The target is an anti-sigma factor antagonist from Gammaproteobacteria.

Target sequence: MVESFFDKKTECLTIHVKGRFDYSCHKAFKEAFTAVSKVKFYEVNLADVSYLDSSALGMLLLLRDHAGEEKAQIRLVHVNSAVIDILKIANFHRLFDITE

Starting nanobody, numbered sequentially along the chain: QVQLQESGGGLVQPGGSLRLSCAASGFTLGYYFLSWVRQAPGEGREWVSYIEQLGGETYYADSVKGRFTIARDNVKNTLYLLMDSLKSDDTAVYYCARSYFPGFGDDWLEEIDVWGQGTQVTVSS

Predicted structure:
Amino acid sequence: MVESFFDKKTECLTIHVKGRFDYSCHKAFKEAFTAVSKVKFYEVNLADVSYLDSSALGMLLLLRDHAGEEKAQIRLVHVNSAVIDILKIANFHRLFDITE
Amino acid sequence: QVQLQESGGGLVQPGGSLRLSCAASGFTLGYYFLSWVRQAPGEGREWVSYIEQLGGETYYADSVKGRFTIARDNVKNTLYLLMDSLKSDDTAVYYCARSYFPGFGDDWLEEIDVWGQGTQVTVSS
Repeated sequence: MVESFFDKKTECLTIHVKGRFDYSCHKAFKEAFTAVSKVKFYEVNLADVSYLDSSALGMLLLLRDHAGEEKAQIRLVHVNSAVIDILKIANFHRLFDITE
Repeated sequence: QVQLQESGGGLVQPGGSLRLSCAASGFTLGYYFLSWVRQAPGEGREWVSYIEQLGGETYYADSVKGRFTIARDNVKNTLYLLMDSLKSDDTAVYYCARSYFPGFGDDWLEEIDVWGQGTQVTVSS
């Protein structure tokens, strides 16, 4: 399940993924960030993710390309140790600001 | 600015070998799913091979298994297709391609977001 909230004061869009972060949520994930304009900061909350696969990495890349590639300001927050390990194997720690 | 450029095609005899290269610019190749796709004269596009970004697992069409090898060099930002034991049926334009998602279901062609311009491979005696 994908939920989102845009804070107009901070210009920050928070996308909260719950349960399986796999291909089944790609439409909802894409809609969450394409529906909002003038976003300065993106936050992806992974606290409630029980499963993450290579499709999730694709969704994060899609967000990054939408948000301006190298200029994108995206944080991955509440990332448990298992997910951090997957992101590091894929070298995604070089693309995103990752915090526990 | 995001581009894929194939090279290394040419004329080769049956049983011969070729190495195709696909140089990526404007993006880091290793973060994406990468494919080789071919189109023979008068035919539709045929998926040949792809490589996953996570773990680098490789997949091949039955028609090329054991003869073709897909490889990625993240330092050179280049995708390769090593083709051995070439047959006349391998004659085609070969394209490299990028996608965000793994596993091309029935709609594999629709998942590709960047195409190269193609390189001709001709296998004839």

Every structure and outcome described here comes from prediction, and none from measurement.

The first step makes two mutations in the binder's CDR2, p.Gln53Asn and p.Gly55Asp, and predicted binding stays about where it was. Gln53 rests against target Leu57, whereas the shorter Asn53 only grazes that residue and its neighbours. Asp55 brushes target Ile89, and binder Glu52 gains a hydrogen bond to target Ser54. The lost packing and the new bond may offset each other. The starting design remains the running best.

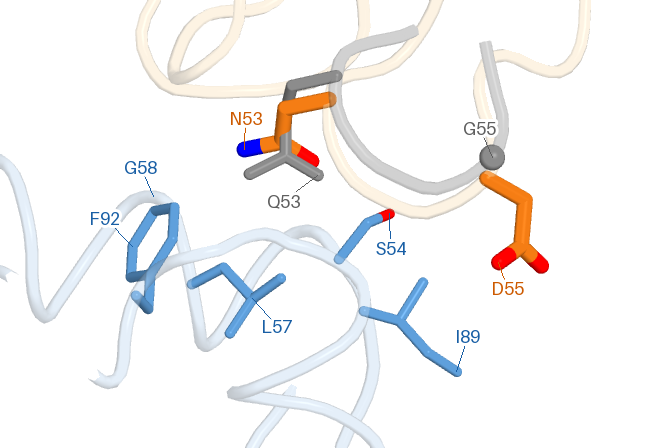
Mutations p.Gln53Asn and p.Gly55Asp, with old side chains in gray, new ones in orange, and target Ser54, Leu57, Gly58, Ile89 and Phe92 in blue. Only one of the repeated predictions is pictured each time, with dashes for its possible hydrogen bonds; the text goes by what most predictions agree on, which may be fewer bonds.

Pairing p.Gln53Asn with p.Pro102Phe in CDR3 improves predicted affinity for the target. Here Asn53 exchanges the packing against target Leu57 for a hydrogen bond to the backbone of target Ser54. Pro102 skims target Ser54 and Ser55, while Phe102 skims Tyr23 instead. Binder Glu52 now packs and hydrogen-bonds with target Ser54, and binder Phe33 reaches Ser55, although binder Phe101 leaves Gly58. A closer fit around the serines plausibly explains the gain, which belongs to the pair. Both mutations are carried forward.

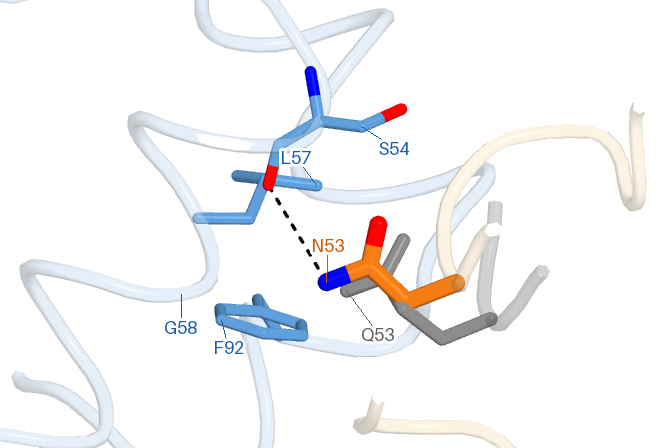
Mutation p.Gln53Asn beside target Ser54, Leu57, Gly58 and Phe92.

For p.Asn53Leu in CDR2 with p.Phe101Asn in CDR3, the computed verdict is far worse. The variant cannot be placed reliably on the target, so only the old contacts offer clues. Phe101 lies against target Tyr23, His26, Ser55, Met59 and Leu62, a broad surface that a small polar amide would cover poorly. Leucine, in turn, has no side-chain group to hydrogen-bond with the backbone of target Ser54. Either loss could be responsible, and neither mutation is kept.

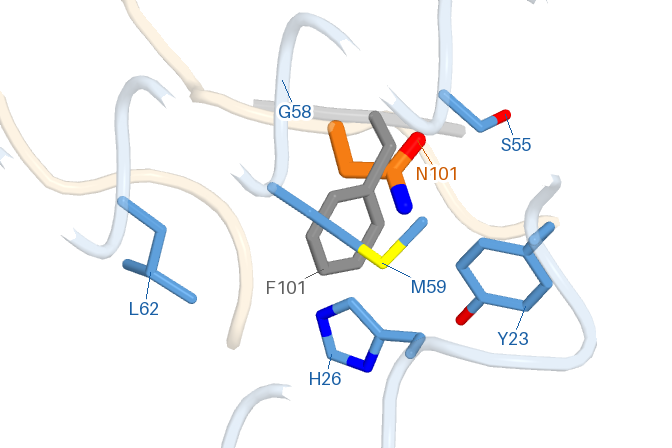
Mutation p.Phe101Asn among target Tyr23, His26, Ser55, Gly58, Met59 and Leu62.

As a variant of the running best, the design with p.Tyr32Leu in CDR1 and p.Gly103Met in CDR3 is predicted to be a far weaker binder. No dependable bound arrangement emerges. Beforehand, Tyr32 packs against target Leu61 and Gly103 lies at the edge of target Tyr23. Leucine keeps hydrophobic character but gives up the flat ring, and methionine adds bulk where there was no side chain. Their effects cannot be separated, and both are dropped.

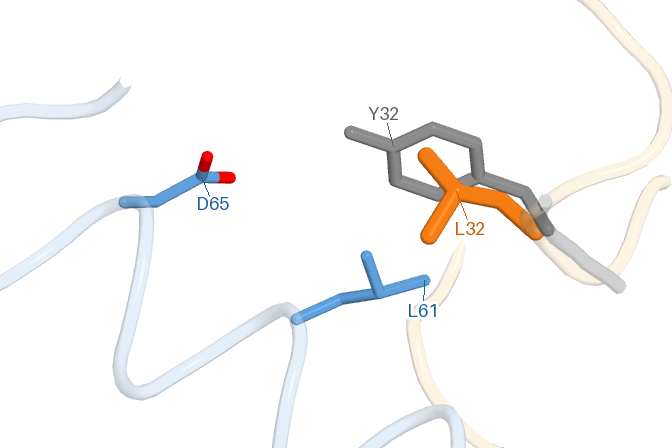
Mutation p.Tyr32Leu near target Leu61 and Asp65.

Together, p.Tyr32Val, p.Leu54Ile and p.Phe102Tyr, one in each CDR, render the modelled binder far less sticky toward the target. Its placement is again uncertain. In the running best, Tyr32 meets target Leu61, Leu54 fits against target Ser54, Leu57 and Ile86, and Phe102 just reaches target Tyr23. Valine and isoleucine branch close to the backbone and may fit those surfaces badly. Tyr32 is replaced here as in the previous step, which suggests that it matters without proving it. The running best stands.

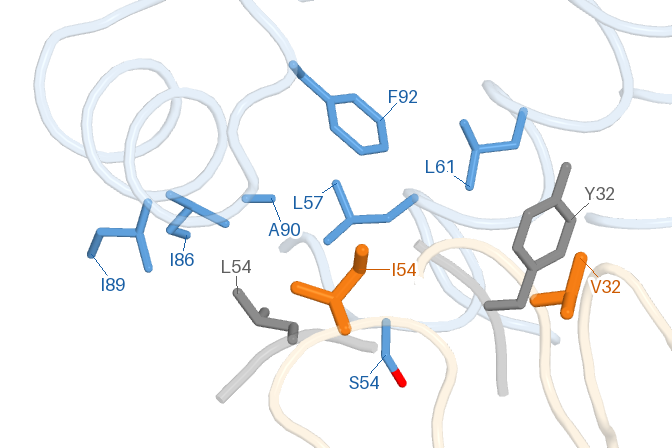
Mutations p.Leu54Ile and p.Tyr32Val, with target residues including Ser54, Leu57, Leu61 and Ile86.

When p.Glu52Ser and p.Leu54Phe enter CDR2 and p.Tyr100Phe enters CDR3, the predicted complex is far weaker. Ser52 loses the hydrogen bond and packing that glutamate has with target Ser54. Phe54 keeps target Leu57 but trades Ser54 and Ile86 for Ala90 and Phe92. Phe100 preserves the ring's packing against target Gly58, Leu61, Leu62 and Asp65, yet lacks the hydroxyl that bonds to Asp65. Binder Tyr31 and Tyr32 also lose packing, so the damage appears to be spread across the interface. The set is discarded.

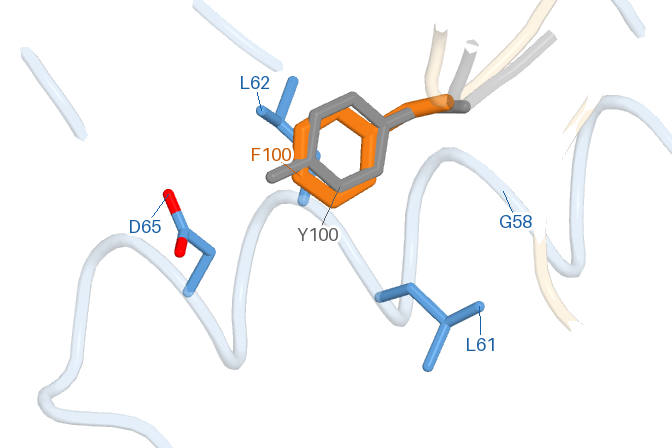
Mutation p.Tyr100Phe against target Gly58, Leu61, Leu62 and Asp65.

With p.Asn53Ala in CDR2 and p.Tyr100Lys in CDR3, predicted binding falls steeply. The variant has no trustworthy position on the target. Lysine could in principle pair with target Asp65, but Tyr100 both hydrogen-bonds to that carboxylate and covers Gly58, Leu61 and Leu62, which a flexible charged chain is unlikely to match. Alanine also removes the amide facing the backbone of target Ser54. Neither mutation is retained.

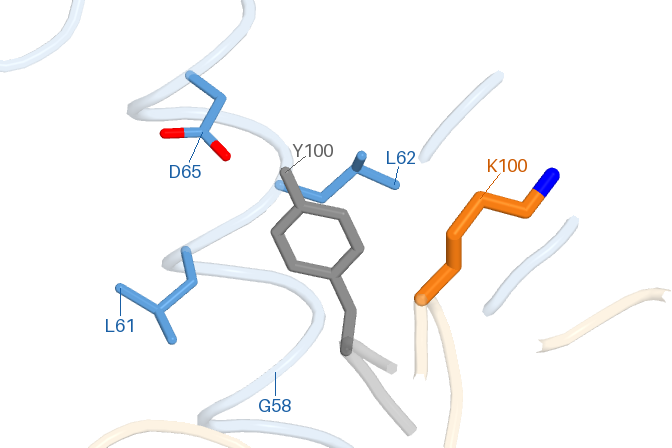
Mutation p.Tyr100Lys, with the variant laid onto the earlier design's pose, beside target Gly58, Leu61, Leu62 and Asp65.

Combining p.Tyr31Ala in CDR1 with p.Gly103Met in CDR3 greatly weakens computed affinity. Tyr31 hydrogen-bonds to the backbone of target Asn91 and packs against Asn91, Phe92 and Leu95, while Ala31 meets only Leu61. Met103 loses glycine's light touch on target Tyr23, binder Glu52 lets go of target Ser54, and binder Phe33 leaves Ser55. A new salt bridge from binder Arg98 to target Asp65 does not make up the difference. The missing tyrosine is a likely contributor, though it is not tested alone, and the pair is set aside.

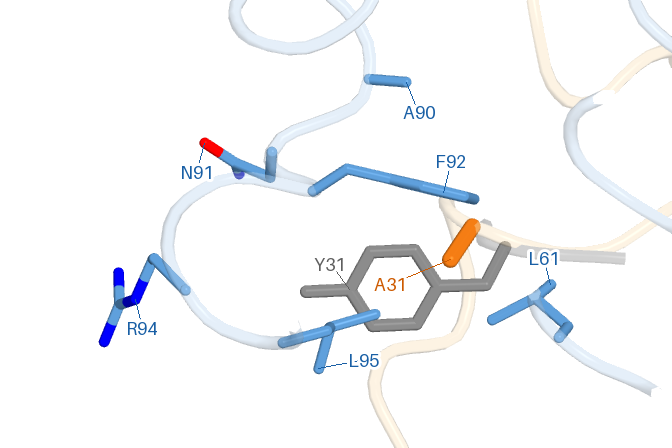
Mutation p.Tyr31Ala, with target residues including Leu61, Asn91, Phe92 and Leu95.

For p.Phe104Pro and p.Asp106Glu, both in CDR3, the prediction comes out better. Asp106 has no lasting contact with the target, but glutamate, longer by a methylene group, packs against target Tyr23. Position 104 makes no stable contact as either residue, so any contribution from proline probably comes through the shape or stiffness of the loop. Both mutations join the running best.

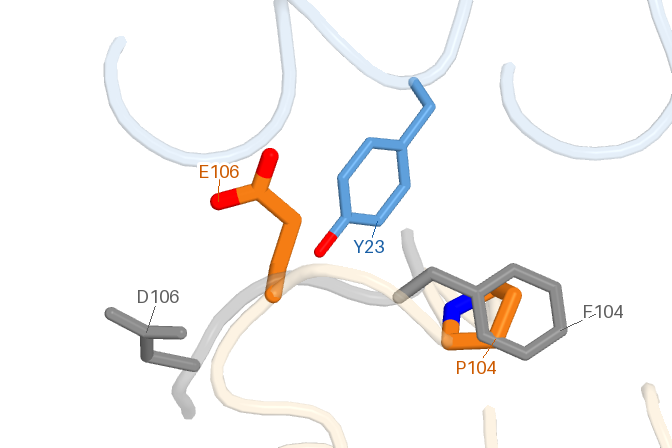
Mutations p.Asp106Glu and p.Phe104Pro near target Tyr23, with the old binder laid onto the new pose.

The variant carrying p.Leu54Gln in CDR2 and p.Glu106Ile in CDR3 is expected to bind more weakly than the running best. Ile106 packs against target Tyr23 just as glutamate does. Leu54 here touches target Ser54, Leu57 and Ala90, of which the polar Gln54 keeps only Leu57. Binder Glu52 loses target Ser54 and binder Phe33 loses Ser55, despite gains at binder Tyr31, Tyr32 and Phe101. The contacts point toward a disturbance around CDR2 as the likelier cause. The running best is unchanged.

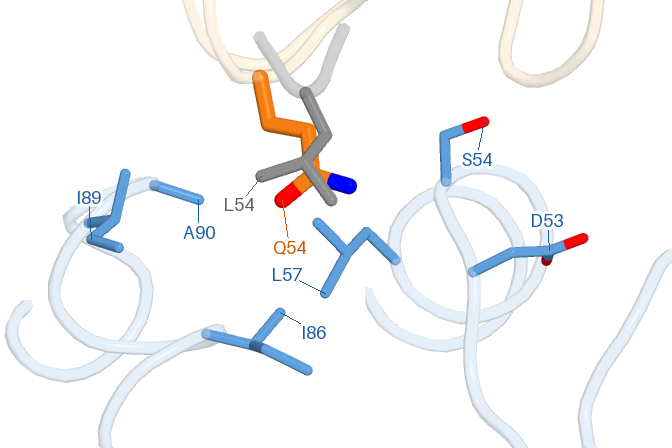
Mutation p.Leu54Gln among target Asp53, Ser54, Leu57, Ile86, Ile89 and Ala90.

The adjacent CDR3 mutations p.Phe102Pro and p.Gly103Pro make the modelled binder less sticky. Phe102 and Gly103 each graze target Tyr23; afterwards Pro102 grazes Ser55 and Pro103 has no regular partner. Packing is also lost between binder Phe33, Glu52 and Glu111 and target Ser55, Ser54 and Tyr23, respectively, although binder Tyr31 gains Leu61. Consecutive prolines restrict the backbone and may hold the loop in a less suitable shape. They are not kept.

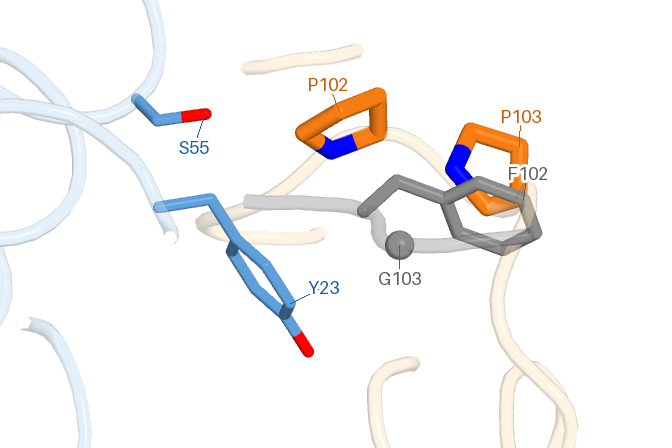
Mutations p.Phe102Pro and p.Gly103Pro beside target Tyr23 and Ser55.

When p.Leu34Met in CDR1, p.Glu52Asp in CDR2 and p.Gly103Glu in CDR3 are introduced, the predicted complex is tighter. Glu103 packs against target Tyr23, which glycine hardly reaches, while binder Glu111 gives up its packing and hydrogen bond there. The shorter Asp52 stays against target Ser54 without the hydrogen bond, so that bond appears dispensable in this setting. Residue 34 has no lasting target contact before or after. The new packing at Tyr23 is a plausible source of the gain, but no mutation is isolated, and all three are carried forward.

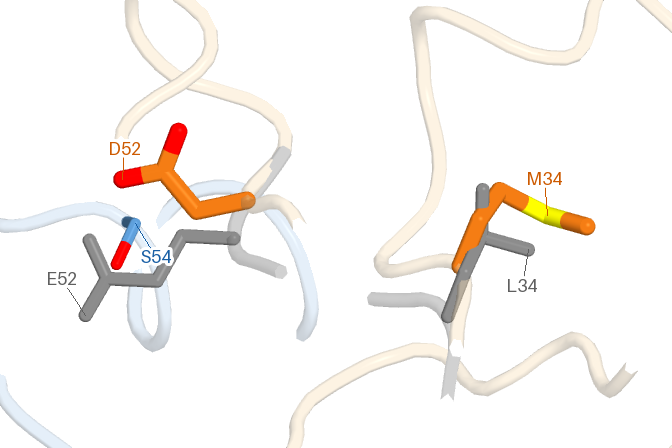
Mutations p.Glu52Asp and p.Leu34Met with target Ser54.

With p.Gly55Asp in CDR2 and p.Ile112Phe in CDR3, computed binding drops sharply. Asp55 loses glycine's faint contact with target Ile89, neither residue at 112 engages the target, and binder Glu106 comes away from target Tyr23. These modest changes do not explain so large a fall. The pair is rejected.

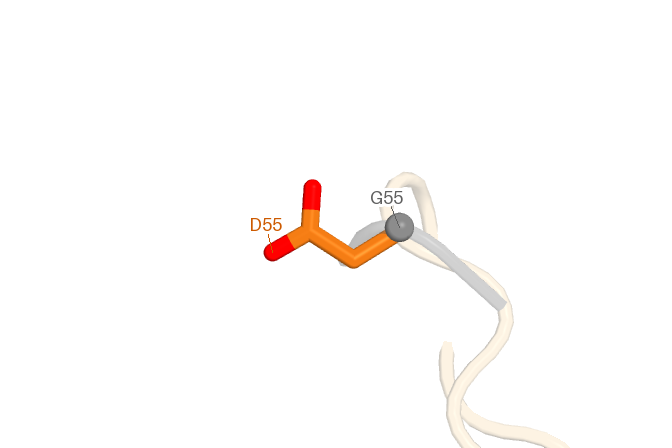
Mutation p.Gly55Asp, with the old binder laid onto the new pose and no target residue close enough to draw.

Making p.Thr28Asp in CDR1 alongside p.Gly55Asp leaves predicted affinity essentially as it is. Position 28 holds no target contact as either residue, and Asp55 skims target Ile89 much as glycine does. Binder Leu54 loses its packing against target Ile86. Neither new carboxylate finds a firm partner, which fits the lack of benefit, and the running best stays.

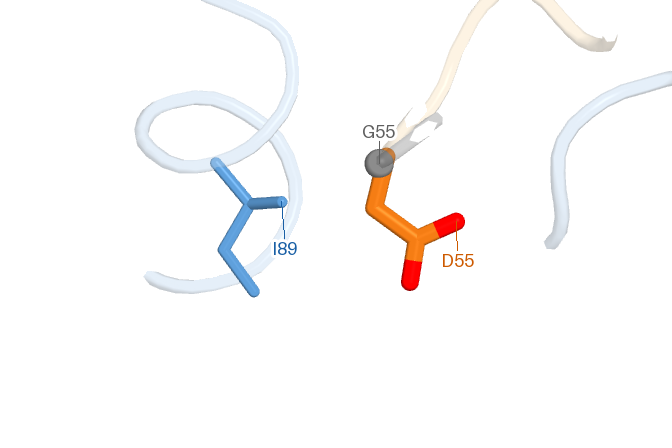
Mutation p.Gly55Asp next to target Ile89.

For the CDR3 mutations p.Trp108Glu and p.Glu110Asp, the computed verdict is worse. Neither position has a persistent target contact before or after, and binder Glu111 even regains its hydrogen bond and packing with target Tyr23. The contacts leave the decline unexplained, although an indirect effect on the loop is possible. Both mutations are dropped.

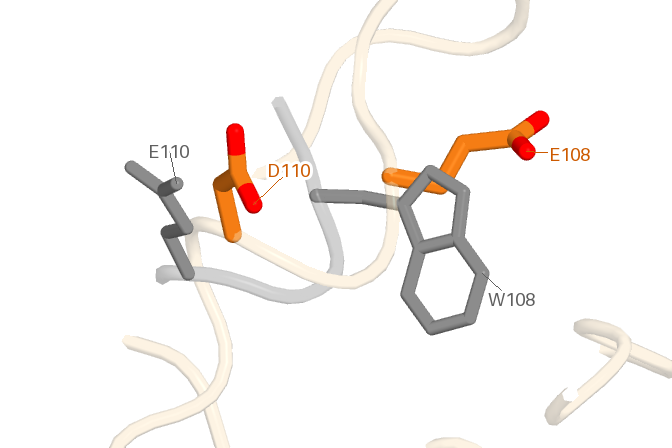
Mutations p.Trp108Glu and p.Glu110Asp, with no target residue near enough to show.

A variant uniting p.Thr28Asp, p.Gly55Asp and p.Ile112Phe is predicted to bind about as well as the running best. Residues 28 and 112 remain out of steady contact, and Asp55 brushes target Ile89. Binder Phe101 gains target Leu62 and binder Glu111 bonds to Tyr23, while binder Leu54 loses Ile86 and Glu106 loses Tyr23. Only Asp28 separates this design from the much poorer pairing of Asp55 and Phe112, a recovery for which no direct contact accounts. Nothing is carried forward.

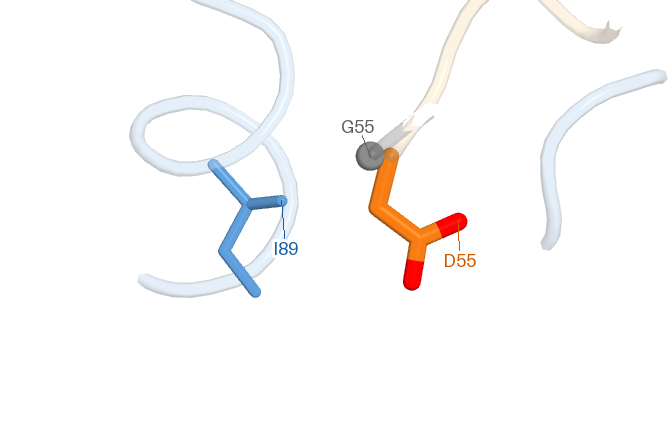
Mutation p.Gly55Asp with target Ile89.

In CDR3, p.Trp108Glu with p.Ile112Phe renders the modelled binder about as sticky as before. Neither site holds on to the target in either form, while binder Phe101 gains packing with target Leu62 and binder Glu111 a hydrogen bond to Tyr23. Losing Trp108 is thus tolerated in this combination, and the earlier decline with p.Glu110Asp cannot simply be assigned to the tryptophan. The running best is retained.

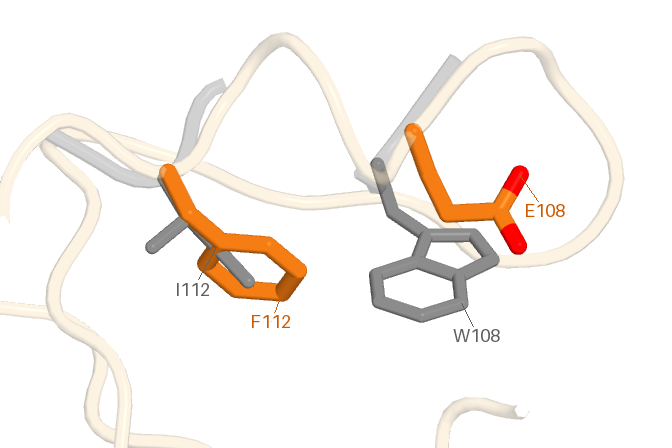
Mutations p.Trp108Glu and p.Ile112Phe, with no target residue close enough to appear.

The best design overall carries p.Leu34Met, p.Glu52Asp, p.Gln53Asn, p.Pro102Phe, p.Gly103Glu, p.Phe104Pro and p.Asp106Glu. It is predicted to bind far better than the starting nanobody, and its interface is modelled with confidence.

Final sequence: QVQLQESGGGLVQPGGSLRLSCAASGFTLGYYFMSWVRQAPGEGREWVSYIDNLGGETYYADSVKGRFTIARDNVKNTLYLLMDSLKSDDTAVYYCARSYFFEPGEDWLEEIDVWGQGTQVTVSS

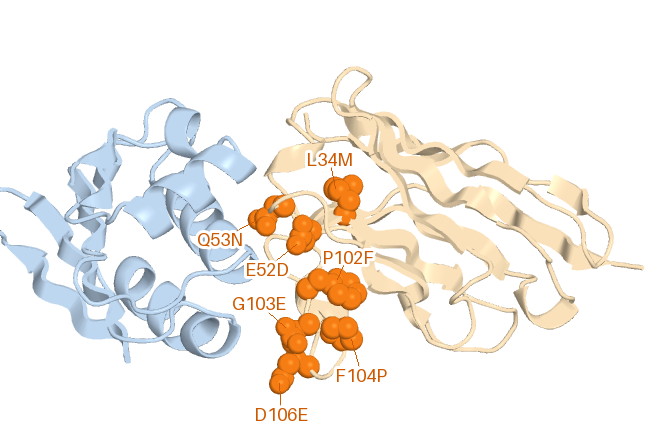
The whole final complex, with the target in pale blue, the binder in pale orange and the side chains that differ from the start as orange spheres.

On this largely helical site, the predictions favor aromatic side chains supported by well-placed hydrogen bonds. Binder Tyr31 covers target Asn91, Phe92 and Leu95 and bonds to the Asn91 backbone. Binder Tyr32 and Tyr100 share target Leu61, with Tyr100 also covering Gly58 and Leu62 and bonding to Asp65. Binder Phe101 spans target Tyr23, His26, Ser55 and Met59.

Around target Ser54, the favored binder has Phe33, the short polar residues Asp52 and Asn53, and a leucine at 54 that extends to target Leu57, Ile86 and Ile89. At binder positions 103 and 106, it has glutamates long enough to pack against target Tyr23.

The predictions disfavor combinations that replace the aromatics at binder positions 31, 32, 100 or 101, exchange Leu54, or put prolines at both 102 and 103, although each lesson rests on mutations made together. Acidic residues added at binder positions 28, 55 and 108 bring no predicted gain in the combinations tried.